# Side-chain swaps in a minibinder against ribosomal protein S6

The target was the bacterial 30S ribosomal protein S6.

Target sequence: MKKTFKLQVENKHPDRVVEGIKHEVRKYIKRENKKQLPEDKDFWFFDCKFAIEGDEPKVIQFSEITKSIDEAAASGKETFYLEIIARAEKRPEKEVEEIENIPELSEDDIK

Starting binder sequence: SEEELFEFKTSLRQFIYGLHRIPSPEEKLELLDKTYNDFMRGSKNSRFRRIFRRIYRRLRRKILAQ

Predicted starting complex, target first:
């Protein structure tokens, strides 16, 4: 996704505009996560970029998307840019795989 | 809810693998601490908070051991 969002929409309260944007972003992420992976890949990683109107796009962490949208909404600007590009990745080797296998993340939470 | 669980797992996976791409232990700690504090400030789900706290402590310990 590479999209410029409008923060100000006629006949809509600003909070409803922001919530609609967050919903659209969550829906996109869910849809991308469900796409079939190439046979040599294990999961979808999301490369994210963000810019409030007038600024250069900067790399942000996936966890910062919601905060960034809220920041844009508080800026008084009319638009912001959000880039979320899915990249098929192979699960990292032992070090990160060991972390992912933390019991709190595994089978018990899938139920 | 199932949707909340899916979003939590997705965010956590992105976060853990994102940490792996950072070579500096100091930068890893900064991102880890910031992400943890942001999550705990915004999340009200007691189970997700408990899970993320356990992961945070384990990751922090491993990074400090480098």
């Amino acid at each position: 996704m590479k999209k410029t969002f409008k923060l100000q929409v006629e006949n809509k309260h600003p909070d409803r505009v922001v919530e609609g944007i967050k919903h659209e972003v969550r829906k996109y992420i869910k849809r991308e996560n469900k796409k079939q992976l190439p046979e040599d890949k294990d999961f979808w990683f999301f490369d994210c970029k963000f810019a409030i109107e007038g600024d250069e796009p900067k790399v942000i962490q996936f966890s910062e998307i919601t905060k960034s949208i809220d920041e844009a909404a508080a800026s008084g600007k009319e638009t912001f840019y959000l880039e979320i590009i899915a990249r098929a990745e192979k699960r990292p080797e032992k070090e990160v795989e060991e972390i992912e296998n933390i019991p709190e993340l595994s089978e018990d939470d899938i139920k | 809810s199932e949707e909340e669980l899916f979003e939590f797992k997705t965010s956590l996976r992105q976060f853990i693998y994102g940490l792996h791409r950072i070579p500096s232990p100091e930068e890893k700690l900064e991102l880890l601490d910031k992400t943890y504090n942001d999550f705990m400030r915004g999340s009200k789900n007691s189970r997700f908070r408990r899970i993320f706290r356990r992961i945070y402590r384990r990751l922090r310990r491993k990074i400090l051991a480098q």

All structures and effects on binding described here were predicted computationally, not measured in a laboratory.

1. In the predictions, L12I with Y17R appeared to compromise binding. Both swaps lay in binder helix 1, one reshaping an aliphatic side chain and the other trading an aromatic ring for a positive charge. Neither design was placed reliably on the target, so contacts offered no explanation. The starting design remained the reference, the best design so far.

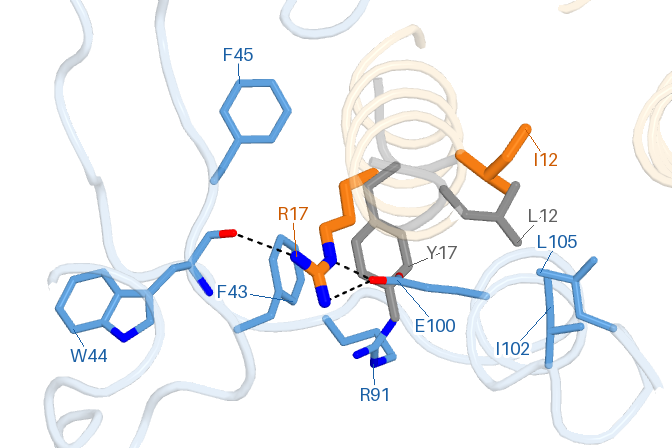
Y17R and L12I near target Phe43, Phe45, Arg91 and Ile102, with old side chains gray, new ones orange and target residues blue. Dashes in these pictures mark polar contacts in a single prediction; some don't hold up in repeat predictions, and the text doesn't count them.

2. The computed verdict on K9V with L31S was essentially unchanged binding. Helix 1 lost a charge and helix 2 a hydrophobic side chain, but the binder's placement stayed uncertain. Neither swap was kept.

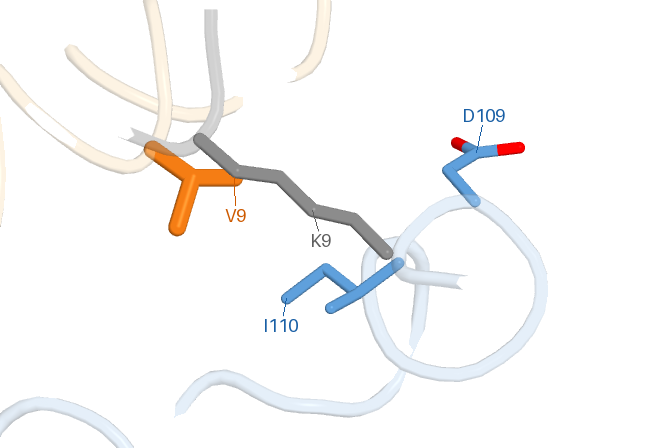
K9V with target Asp109 and Ile110.

3. Predicted binding after T10E and S11N was stronger, and this design became the reference. The binder now had a defined position: on helix 1, Glu10 hydrogen-bonded to target Asn33 and lay against target Phe62, while Asn11 met target Phe62 and Ser63. Glutamate's longer reach may have helped anchor the helix, although the swaps were not tested separately.

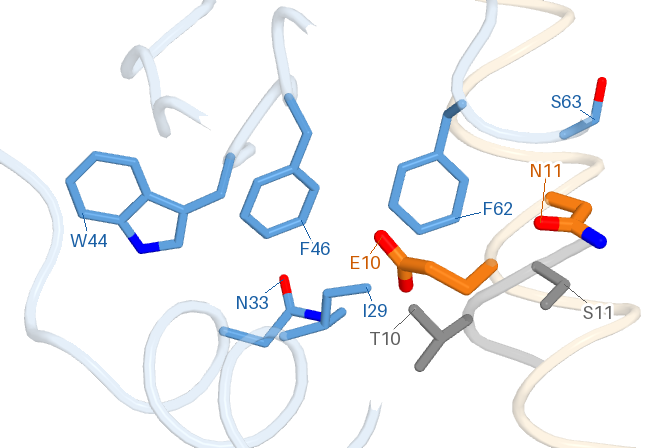
T10E and S11N with target Asn33, Phe62 and Ser63.

4. For the E3D variant, modelled affinity improved, and the swap was kept. Near the start of helix 1, Asp3 preserved the salt bridge to target Arg26 and also rested against that residue, suggesting a closer fit for the shorter acid. Binder Gln14 gained contact with target Phe43.

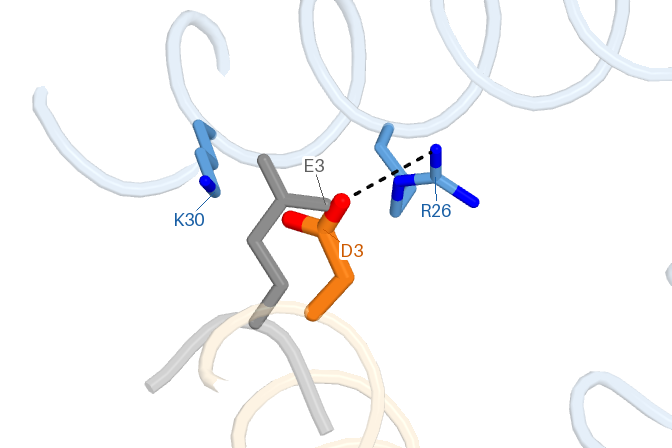
E3D with target Arg26 and Lys30.

5. Y17F appeared to boost predicted binding and was carried forward. Without its hydroxyl, this helix 1 ring lost a hydrogen bond to target Glu89 and contact with Pro92, but stayed against target Phe43, Phe45, Glu89 and Arg91. This partly aromatic patch may prefer a less polar ring. Binder Arg21 gained a salt bridge to target Glu89, while binder Phe8 and His20 left target Leu105 and Pro92, respectively.

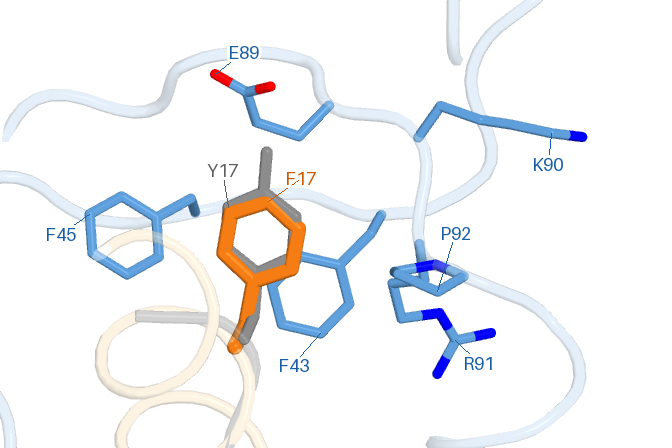
Y17F with target Phe43, Phe45, Glu89 and Arg91.

6. The verdict on F6Y with Q14Y was greatly reduced predicted binding, and both were discarded. In the reference's helix 1, Phe6 lay against target Ile29 and Lys30, while Gln14 sat among target phenylalanines and hydrogen-bonded to the backbone of target Trp44 and Phe46. The variant could not be placed reliably. A bulky tyrosine probably could not reproduce the amide's bonds, though F6Y may also have contributed.

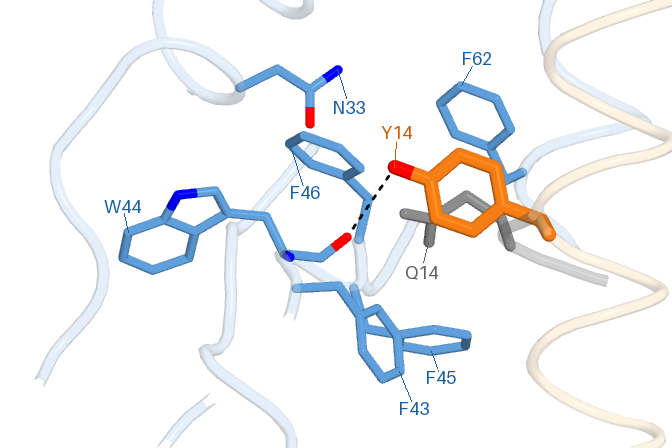
Q14Y with target Phe43, Trp44, Phe45, Phe46 and Phe62.

7. Computed binding after T35Q was weaker, so the reference stood. In helix 2, Thr35 had only grazed target Ser63, whereas Gln35 hydrogen-bonded to it. Binder Lys9 lost contact with target Ile110. The new bond may not have repaid the cost of fixing a longer, flexible side chain in place.

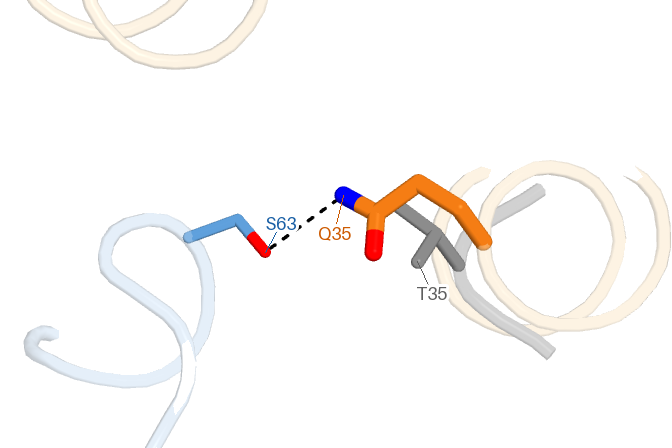
T35Q with target Ser63.

8. For the variant with E10D and K62G, predicted affinity declined sharply, and neither swap was retained. Binder Glu10 had engaged target Asn33 and Phe62, and Lys62 in binder helix 3 had paired with target Glu98. The binder's placement now became uncertain. A shorter acid, a lost salt bridge or a helix loosened by glycine could each have been responsible.

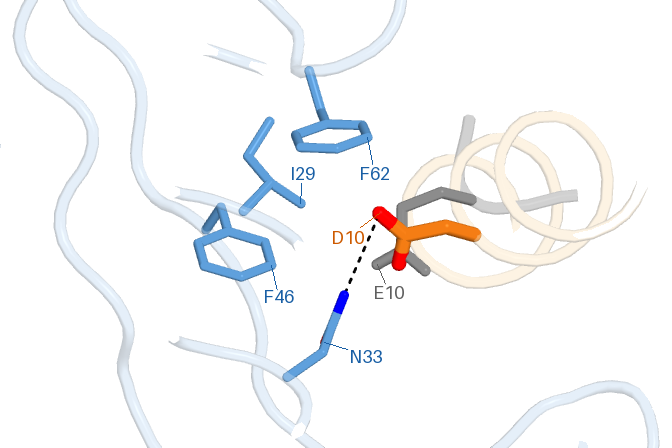
E10D with target Ile29, Asn33, Phe46 and Phe62.

9. As modelled, R13K with H20M appeared to compromise binding, and this helix 1 pair was dropped. Arg13 had rested on target Phe43 despite the nearby positive charge of target Arg91; Lys13 instead hydrogen-bonded to target Asn33. Met20 kept histidine's contact with target Glu95. Binder Gln14, Phe17 and Arg54 lost contacts with target Phe43, Glu89 and Glu104, respectively, suggesting a wider loosening.

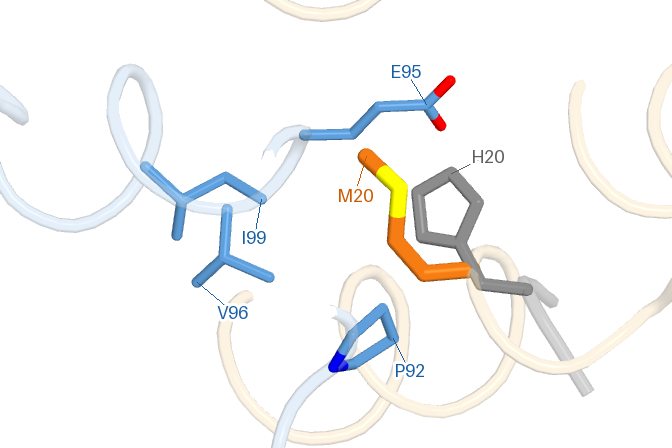
H20M with target Pro92, Glu95, Val96 and Ile99.

10. The computed verdict on N11E was much reduced binding, and Asn11 stayed. Both side chains lay against target Phe62 and Ser63. Among other shifts, binder Glu7 exchanged a hydrogen bond to target Thr66 for a salt bridge to target Arg26. The contacts gave no clear explanation, but partly burying a charge beside an aromatic ring may have been costly.

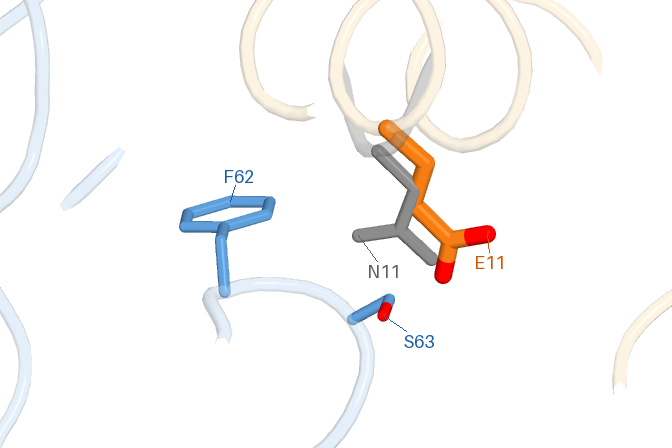
N11E with target Phe62 and Ser63.

11. Predicted binding after G42R was stronger, giving a new reference. Gly42 in helix 2 had made no consistent contact, whereas Arg42 lay along target Lys67 and formed a salt bridge with target Asp70. This extension of the interface plausibly explained the gain. Binder Arg21 also switched partners, from target Glu89 to Glu95.

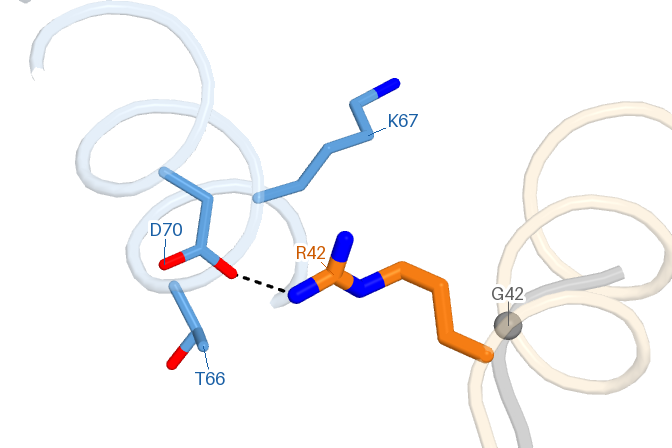
G42R with target Thr66, Lys67 and Asp70.

12. For the variant with R42E and R47M, computed affinity declined, and both arginines stayed. Binder Glu42 lost the salt bridge to target Asp70 and only brushed target Lys67, while binder Arg21 returned to target Glu89. Position 47 in helix 3 made no lasting contact in either form. Charge reversal was a plausible cause, but it was not isolated.

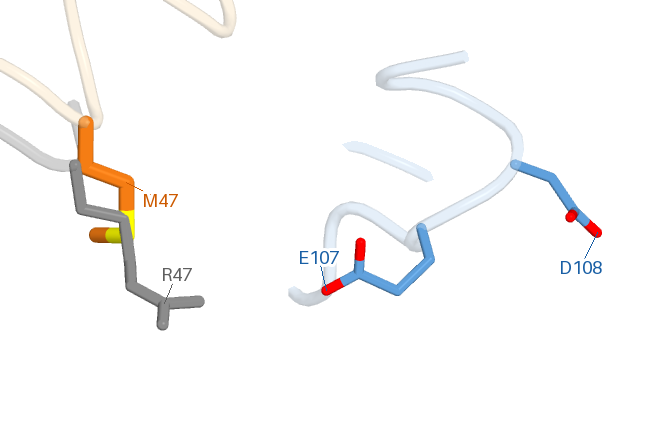
R47M with target Glu107 and Asp108.

13. D3E with L31V appeared to weaken predicted binding, leaving the reference unchanged. Binder Glu3 kept salt bridges to target Arg26 and Lys30 but no longer nestled against the arginine, consistent with step 4. In helix 2, the smaller Val31 scarcely reached target Gln61, where leucine had rested. Either loss of close fit could have mattered.

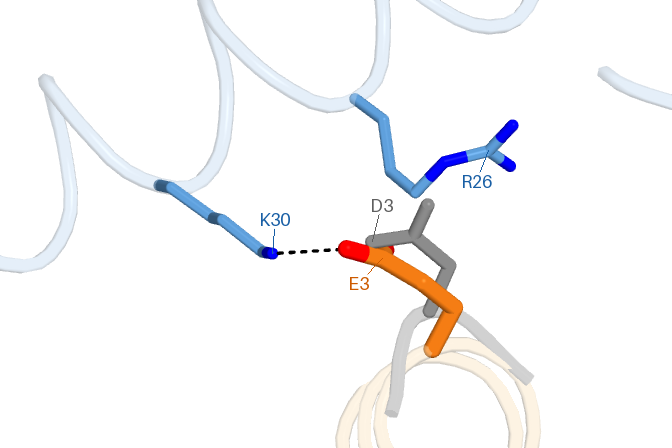
D3E with target Arg26 and Lys30.

14. The verdict on T35Q, now alongside binder Arg42, was reduced predicted binding. Glutamine again replaced a marginal contact with a hydrogen bond to target Ser63. No other contact changed, so the loss at binder Lys9 in step 7 could not explain both results. Thr35 was retained.

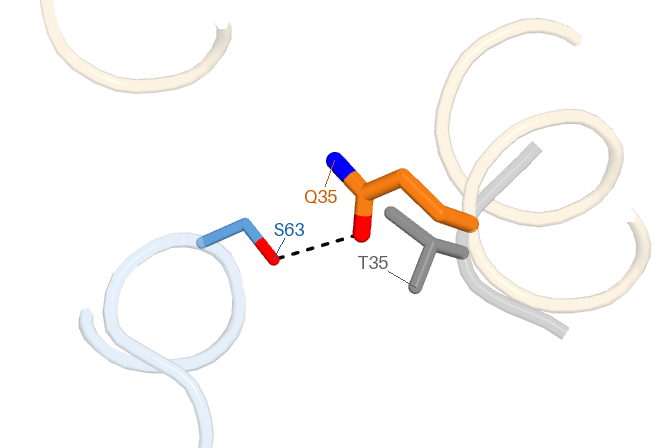
T35Q with target Ser63.

15. Modelled binding after E7D and N11I was stronger, and both helix 1 swaps entered the reference. Asp7 formed a salt bridge with target Arg26 in place of glutamate's hydrogen bond to target Thr66. Ile11 offered target Phe62 and Ser63 a nonpolar surface, which may have suited the ring better than asparagine did. Binder Phe6 and Glu10 gained contacts with target Arg26 and Ile29, respectively, although binder Arg21 lost its salt bridge. Neither swap could be credited alone.

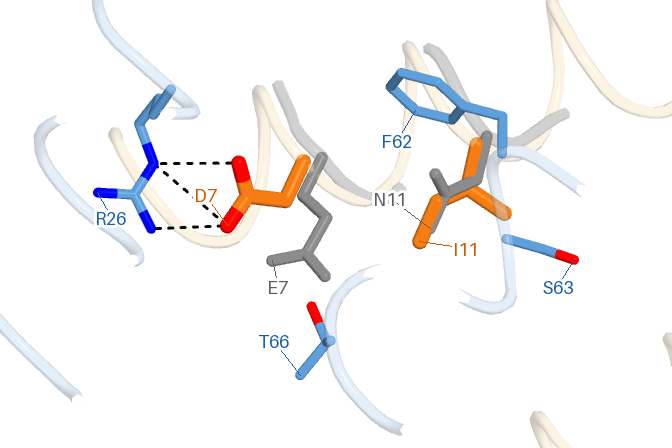
N11I and E7D with target Arg26, Phe62, Ser63 and Thr66.

16. For the T35Q variant of this reference, predicted affinity fell steeply, and the swap was rejected. Where Thr35 had skimmed target Ser63, Gln35 settled against target Gln61. Binder Gln14, Ile16 and Phe17 lost contacts with target Phe43, Glu95 and Phe45, respectively, suggesting that the larger residue disturbed the seating of helix 1.

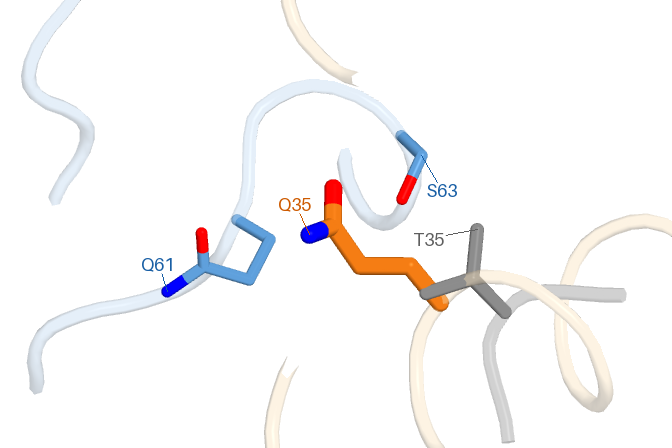
T35Q with target Gln61 and Ser63.

17. In the predictions, G18A with R42D appeared to be roughly neutral, and the reference stood. Ala18 in helix 1 rested on target Phe45, which glycine had hardly reached. Binder Asp42 lost the salt bridge to target Asp70 and most contact with target Lys67. A gain may have offset a loss, or that bridge may have mattered less than step 11 suggested.

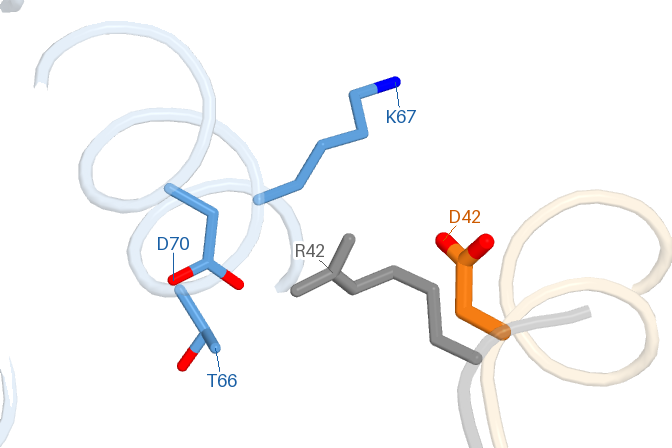
R42D with target Thr66, Lys67 and Asp70.

The best design came from step 15. It carried E3D, E7D, T10E, S11I, Y17F and G42R, had a confidently modelled interface, and was predicted to bind far better than the start.

Final binder sequence: SEDELFDFKEILRQFIFGLHRIPSPEEKLELLDKTYNDFMRRSKNSRFRRIFRRIYRRLRRKILAQ

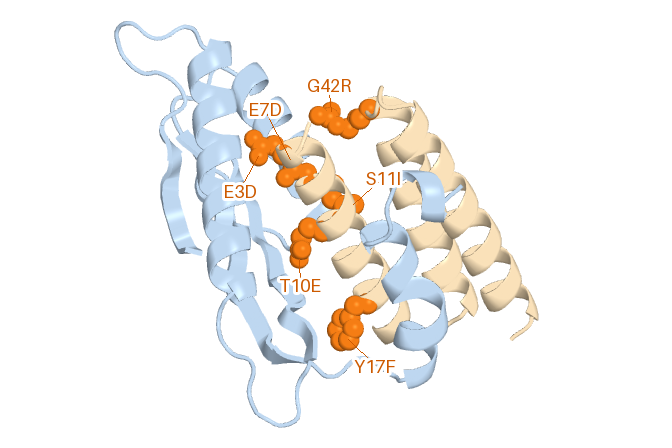
The final complex, with the target pale blue, the binder pale orange and side chains that differ from the start as orange spheres.

Overall, the predictions favored an interface carried by binder helix 1. Short acids at positions 3 and 7 faced target Arg26, Glu10 reached target Asn33, and the Gln14 amide bonded to the target backbone. Nonpolar side chains lay among them: Phe6 against target Ile29, Ile11 against target Phe62, and Phe17 against target Phe43 and Phe45. Helix 2 added Leu31 at target Gln61 and Arg42 at target Asp70, while helix 3 paired Lys62 with target Glu98. Several of these preferences rested only on paired swaps.

The predictions most clearly disfavored glutamate at binder position 11 and glutamine in place of the compact Thr35, even when it added a hydrogen bond. They also argued against tyrosines at positions 6 and 14 together, and against shortening Glu10 while replacing binder Lys62 with glycine.